Side-chain preferences of a minibinder against a TetR-family regulator

The surface covered by the binder lay on a TetR-family transcriptional regulator from Pseudonocardiaceae. It comprised a largely nonpolar stretch formed by several helices, bordered by charged side chains and by a long loop carrying a tryptophan. The binder was a 66-residue miniprotein of two helices joined by a loop. All structures were computed rather than measured, as was every judgment that a mutation strengthened, weakened or preserved binding.

Target sequence: MAPDAARRSDRSRRAILAAALELVETVGYAKLTIEAVAARAGVGKQTIYRWWPSKGPLLFDAFVELSAVGRAVRPWGDLGDDLKAELRDAIGELVERRFDQVCRVLVHEARTDLVTLLLTPRRVVMEQRLATAQRAGEIRGDVDVPAAVELLLGPVYHRWLLRTGPLTGTFSDTVVDLTLRALRG

Starting binder sequence: MRRRRRRRRQAAARRQLLERILEKIEEIRRLAAERGARDPFSRLVIRYVIRVFRAQLENFRQRYER

A model of the two together, with the target as the first chain:
Amino acid sequence: MAPDAARRSDRSRRAILAAALELVETVGYAKLTIEAVAARAGVGKQTIYRWWPSKGPLLFDAFVELSAVGRAVRPWGDLGDDLKAELRDAIGELVERRFDQVCRVLVHEARTDLVTLLLTPRRVVMEQRLATAQRAGEIRGDVDVPAAVELLLGPVYHRWLLRTGPLTGTFSDTVVDLTLRALRG
Amino acid sequence: MRRRRRRRRQAAARRQLLERILEKIEEIRRLAAERGARDPFSRLVIRYVIRVFRAQLENFRQRYER
């Protein structure tokens, strides 16, 4: 009895998550309603509220449940090439539609603290790469490594958030080249 | 000679990255214990970020530690 109820409950949960992702693609976040999700998933509204208090957490959980997670760890070679690969990967992540939607919901909800947390894994890798370069003498010893990472990622996040121009590998390669001239100077 | 010195530096750099990732996982677990039950957005973001760090760690181990 309990195993069958748990399996039935899990199937309902997944149906709700899938319905939310499908609907948000059609109507957008602003127009997404719990009522519409319930109807599409074939459940009552109260069933949804048992798991999620509102559409924001519901959609985020759908993103987490249904998104692939993979992060390559590359062999480190040339510093410039390594940083260009990291920024190109960052662009690919930011333009991915569901990741982008989630981050913009968090900004709308005044939860930029959580956007910062989402971006931490890339910051960690880049800080370690620059710290290693600094210890090897490839950039100046007086460089503030966290600030240098902000110089690298900041222009990318600026274009992403404010849509000020195309988010291309050519752009991010230029950011790397300019930043390295400042760090080697 | 040059190959041996490069291998040493790369091994040290890889060990330092591994240590940094493990430090961050522990830091995030501590934050989850403090905040997770009170805020559903925080719980979900923390769960996702830990999954990302674990994927990085697994890729590191597969590539470098066998």

Each design was made from, and compared with, the best one so far, here called the working design. All mutations were in the binder.

1. Against the starting design, Q56E likely lost on binding. Q56, in the second helix, lay against target R71, and glutamate kept that contact while adding a salt bridge. The contacts did not explain the loss, although the ion pair may not have repaid the cost of stripping water from a carboxylate. The mutation was dropped.

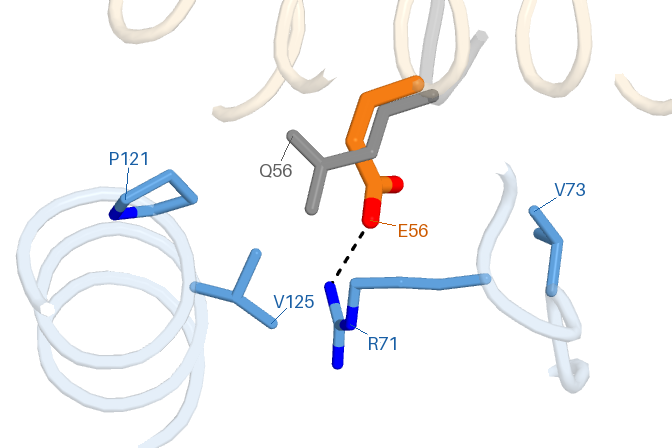
Q56E beside target R71, V73, P121 and V125, with the old side chain in gray, the new one in orange and target residues in blue. Each close-up shows one of several predicted models, with close polar atoms joined by dashes; the description keeps to bonds found in a majority of the models.

2. The predicted effect of V52D was strongly unfavorable for binding. V52, midway along the second helix, had rested between target V69 and P121, and with aspartate the binder could not be placed reliably. A charge probably could not be accommodated between these nonpolar residues, and valine was retained.

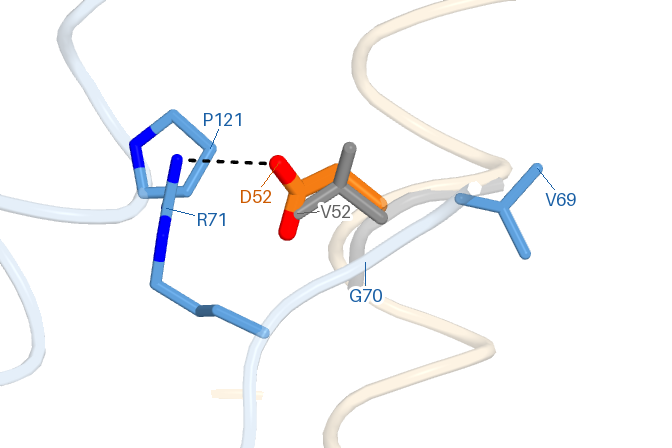
V52D with target V69, G70, R71 and P121.

3. Following R9I/F41Y/L44A/V52I, modelled binding was enhanced. In the first helix, I9 reached target A136, where arginine had made no lasting contact. Near the start of the second helix, Y41 kept target G56, P57 and L106 and exchanged E109 for F60. The smaller A44 touched only target F60, giving up P57 and D61, while I52 kept the partners of valine. Added nonpolar contact may have helped, but no single mutation could be credited. This became the working design.

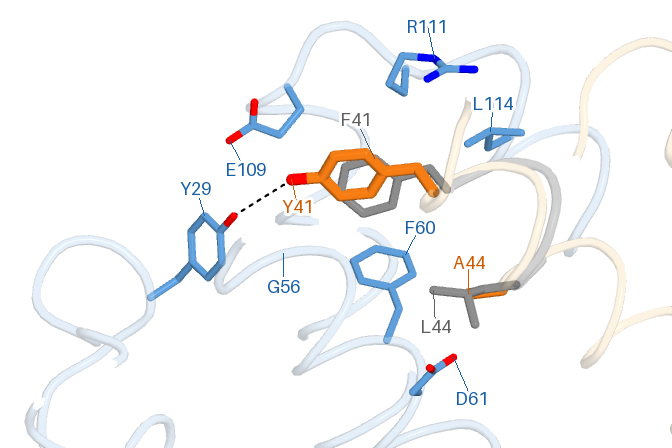
F41Y and L44A among target residues including G56, F60, D61 and E109.

4. Q10N/Q16E/Y41L/Y48F seemed, in the prediction, to hurt binding. N10 hydrogen-bonded to the backbone of target W76, and E16 formed a salt bridge with target R135. L41 traded target F60 for L114, while F48 picked up F60. These plausible contacts left the loss unexplained, though removal of the ring at position 41 or the hydroxyl at 48 may have contributed. None of the mutations was kept.

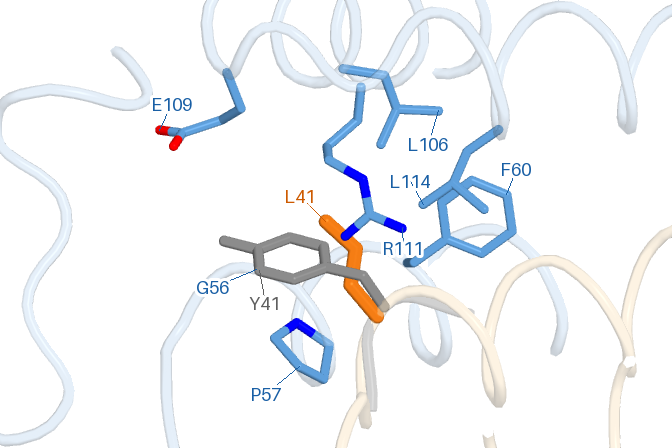
Y41L near target G56, P57, F60, L106 and L114.

5. The computed grip of the Y41H/R51Q design loosened greatly. H41 gained a hydrogen bond to target E109 but no longer lay against G56 and P57. R51 had leaned on target V64 and V69 and bonded to the V64 backbone, whereas the shorter glutamine only grazed that region. Lost packing at either site could have been responsible, and the working design stood.

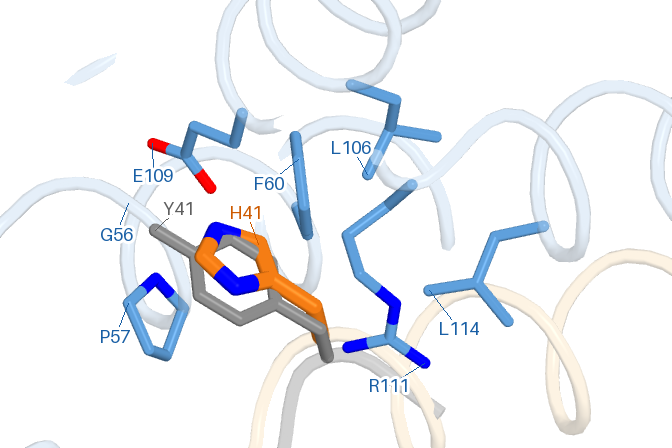
Y41H with target G56, P57, F60, L106 and E109.

6. Against the working design, R14F/Q56E likely lost on binding by a wide margin. Neither side chain at position 14 made a lasting target contact. E56 again paired with target R71 and now also touched V125. The result reinforced the suspicion that a carboxylate was unsuited to this site, although the share due to F14 was unknown. Both mutations were discarded.

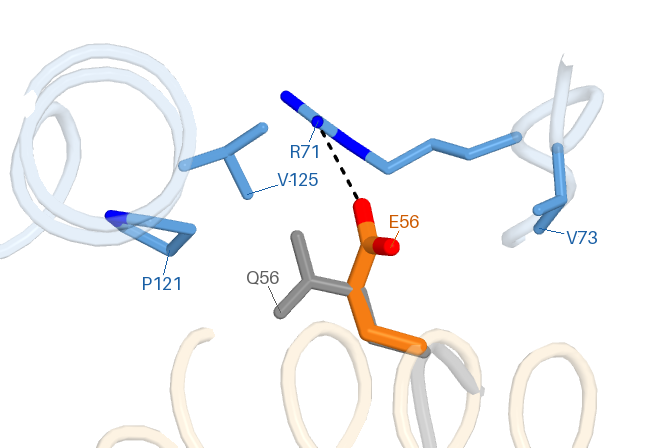
Q56E and the surrounding target residues R71, V73, P121 and V125.

7. The predicted effect of A13G/V49A was favorable for binding. In the first helix, A13 had touched target W76 and T132, whereas G13 formed a backbone hydrogen bond to target Q128, and binder R14 now lay against W76. In the second helix, A49 kept target L117 but released L118 and P121. Glycine usually costs helix stability, but the smaller side chains may have let the helices settle more closely. Both mutations were carried forward, with their separate effects unresolved.

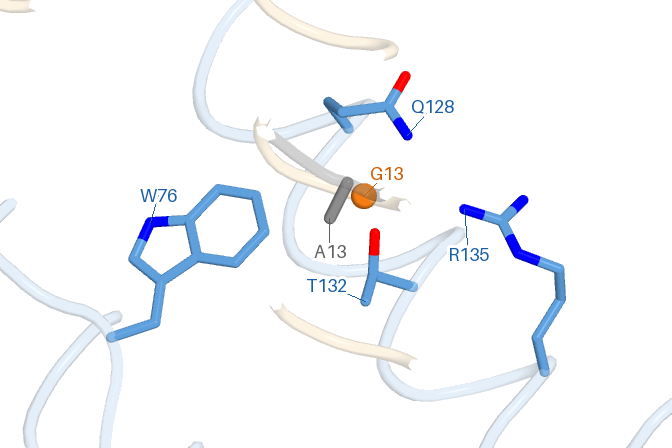
A13G beside target W76, Q128, T132 and R135.

8. Following F53A, modelled binding was sharply reduced. The ring of F53, in the second helix, had covered target T120, P121 and V124, and without it no dependable bound arrangement emerged. A methyl group was presumably too small to cover this patch of helix, so phenylalanine stayed.

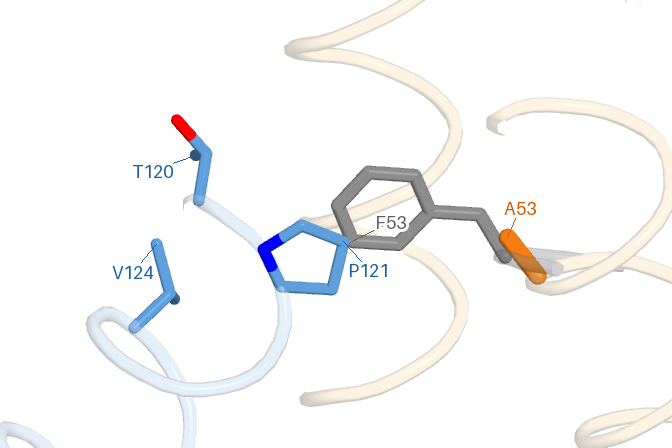
F53A opposite target T120, P121 and V124.

9. I46T/A55S/N59S/R63L appeared to help predicted binding. Position 46 only brushed target L117 before and after, while the other three faced the long target loop. S55 lay against target G70 and bonded to the R71 backbone, which alanine had scarcely reached. S59 moved its hydrogen bond from the backbone of target R71 to that of V73 and touched A72, and L63 added target R74 to its contact with P75. Small hydroxyl-bearing residues plausibly suited this exposed backbone, though none was tested alone. The set entered the working design.

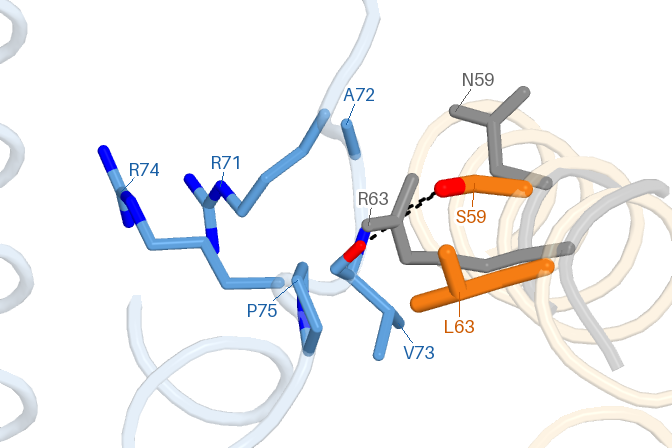
N59S and R63L along target R71, A72, V73, R74 and P75.

10. The expected grip of the Y41N/R47N design loosened severely. Y41 had covered target G56, P57, L106 and E109. R47, although close to the like charge of target R13, had formed salt bridges with target D61 and E65. The short asparagines offered neither the ring nor the charge, which may be why the complex could no longer be modelled with confidence. The pair was rejected.

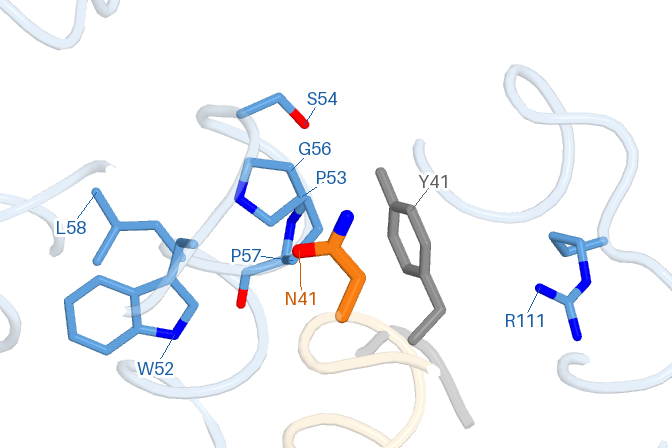
Y41N, laid onto the pose of the earlier design, near target P53, G56, P57 and R111.

11. Against the working design, Y48Q likely lost heavily on binding. Y48 had sat in a hydrophobic cluster of target F63, V64, V69, F99 and L118, and the glutamine variant found no well-defined position on the target. This single mutation suggested that the cluster needed a large, mostly nonpolar side chain, and tyrosine was kept.

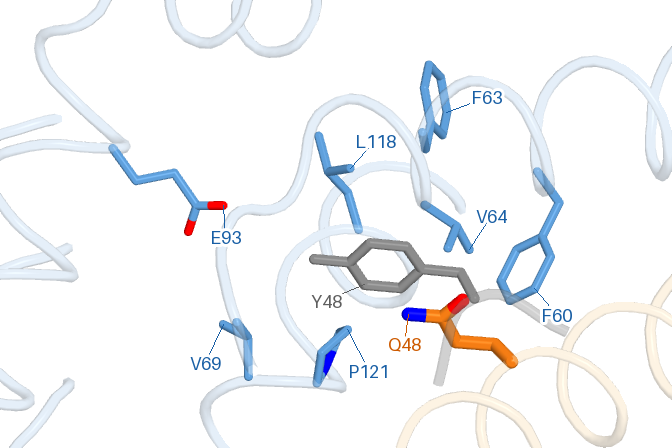
Y48Q among target F63, V64, V69, E93 and L118.

12. The computed effect of I9F/V45Y/R47D/F60V was strongly unfavorable for binding. Y45 lost the contacts of valine with target L106 and L118, perhaps because it was too bulky to sit as deeply. D47 gave up the salt bridges to target D61 and E65 and put a negative charge near them. F9 kept target A136 but lost R135, while binder position 60 still touched target V73. The charge reversal and the bulk at 45 were both plausible causes, and the set was dropped.

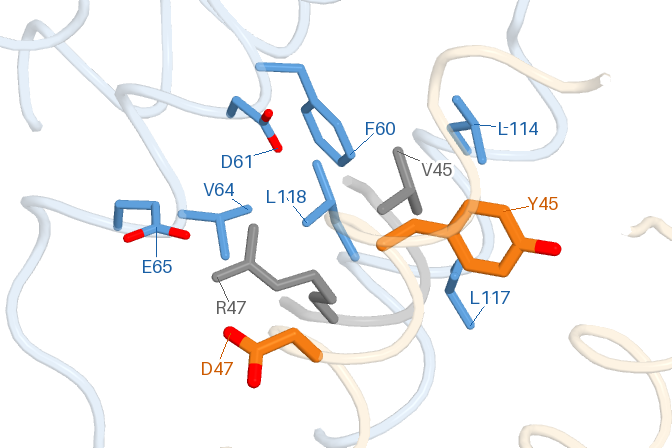
V45Y and R47D with target F60, D61, E65, L114 and L118.

13. Following R6K/F60S, predicted binding was essentially unaltered. K6, near the amino terminus, formed a salt bridge with target E138, where arginine had lacked a stable partner. S60 retained little of the contact between phenylalanine and target V73. Either the changes offset each other or neither mattered much, and the working design was left as it was.

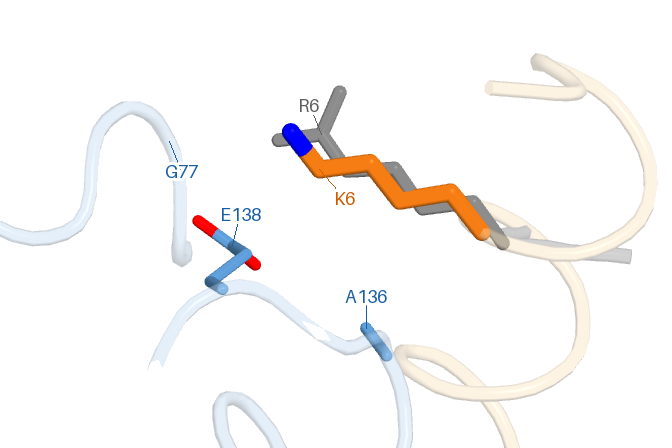
R6K near target G77, A136 and E138.

14. R14A/L17F/I52L/F53W seemed to hurt modelled binding badly. A14 largely withdrew from target W76, but F17, L52 and W53 each touched the same target residues as before. The contacts therefore explained little of so large a loss, though larger rings or altered branching may have spoiled a close fit. None was adopted.

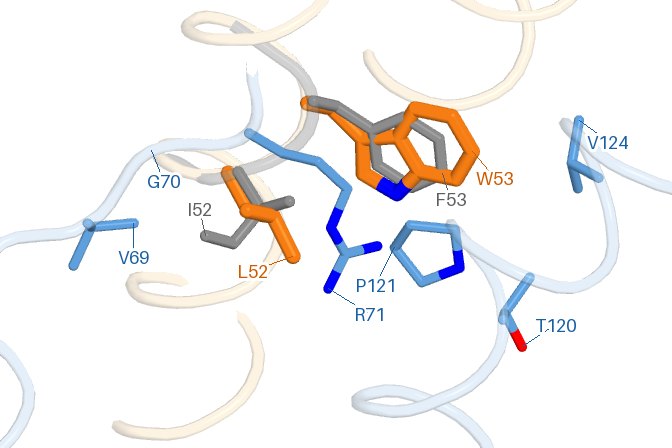
I52L and F53W against target V69, G70, R71, T120, P121 and V124.

15. The predicted grip of the R14K design neither tightened nor loosened appreciably. Lysine lay against target W76 as arginine had, suggesting that either long, basic side chain could serve beside the indole ring. A hydrogen bond from binder S42 to target R111 disappeared without evident cost. R14 remained in the working design.

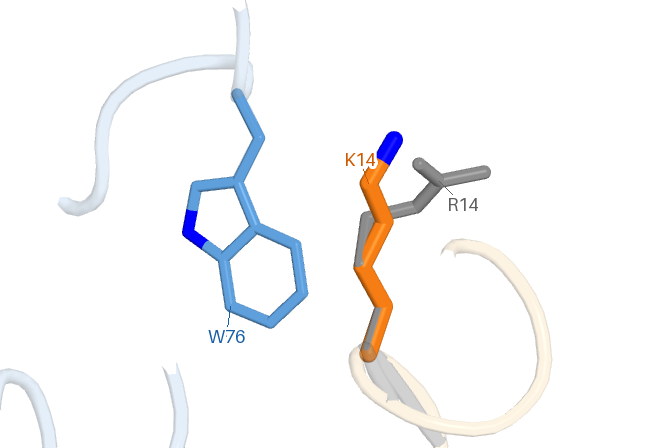
R14K beside target W76.

16. Against the working design, Q56L likely won on binding. Leucine preserved the main-chain hydrogen bond with target R71 and the contacts with R71 and V73. It gave up a hydrogen bond to the backbone of target P121 but gained contact with A72 and V125. Together with the glutamate results, this implied a site better suited to a nonpolar side chain of sufficient reach, despite the neighboring arginine. Q56L was carried forward.

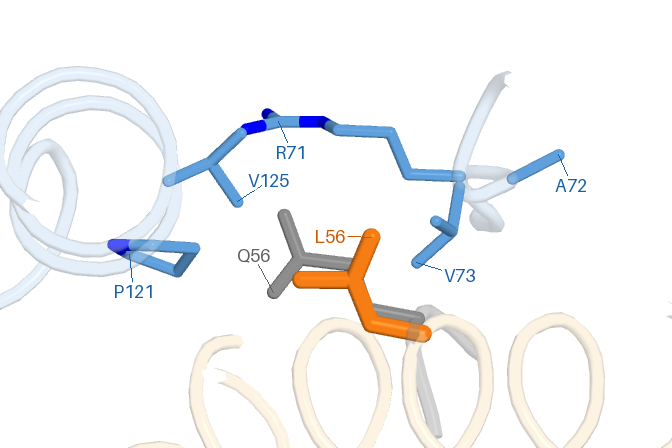
Q56L with target R71, A72, V73, P121 and V125.

17. The predicted effect of Y41Q/V45T/L56V/L63I was strongly unfavorable for binding. Y41 and V45 had together covered target P57, F60 and several leucines, while L56 and L63 had lined the target loop. No trustworthy model of the new complex was obtained, so the cause remained uncertain. Added polarity at 41 and 45, or β-branching at 56 and 63, could each have weakened the packing. The mutations were not kept.

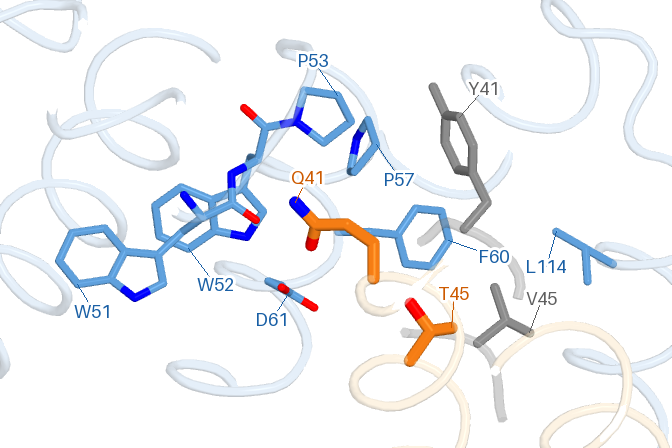
Y41Q and V45T, laid onto the pose of the earlier design, near target P53, P57, F60, D61 and L114.

The best design overall was design 16, which carried R9I/A13G/F41Y/L44A/I46T/V49A/V52I/A55S/Q56L/N59S/R63L. It was predicted to bind far better than the starting design, and its interface was modelled with confidence.

Final binder sequence: MRRRRRRRIQAAGRRQLLERILEKIEEIRRLAAERGARDPYSRAVTRYAIRIFRSLLESFRQLYER

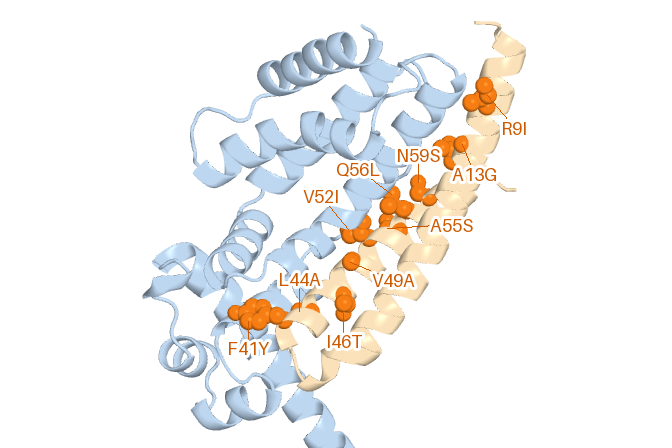
The final complex, with the target in pale blue, the binder in pale orange and side chains that differ from the start as orange spheres.

The predictions favored an interface carried by the nonpolar face of the binder's second helix. Single mutations gave the clearest support for aromatic residues at 48 and 53, a nonpolar residue such as valine or isoleucine at 52, and leucine at 56. Combined mutations pointed, less securely, to tyrosine at 41, valine at 45, arginine at 51, and arginine at 47 facing target D61 and E65. The improved designs also had small residues at 13, 44 and 49, serines at 55 and 59 against the backbone of the target loop, and aliphatic residues at 9 and 63.

The predictions disfavored acidic residues at binder positions 52 and 56 and loss of the rings at 48 and 53. In combination with other mutations, they also disfavored smaller polar residues at 41, loss of the positive charge at 47, and added bulk at 17, 45 or 53. On this surface, well-fitted nonpolar packing was a better guide to predicted binding than an additional salt bridge.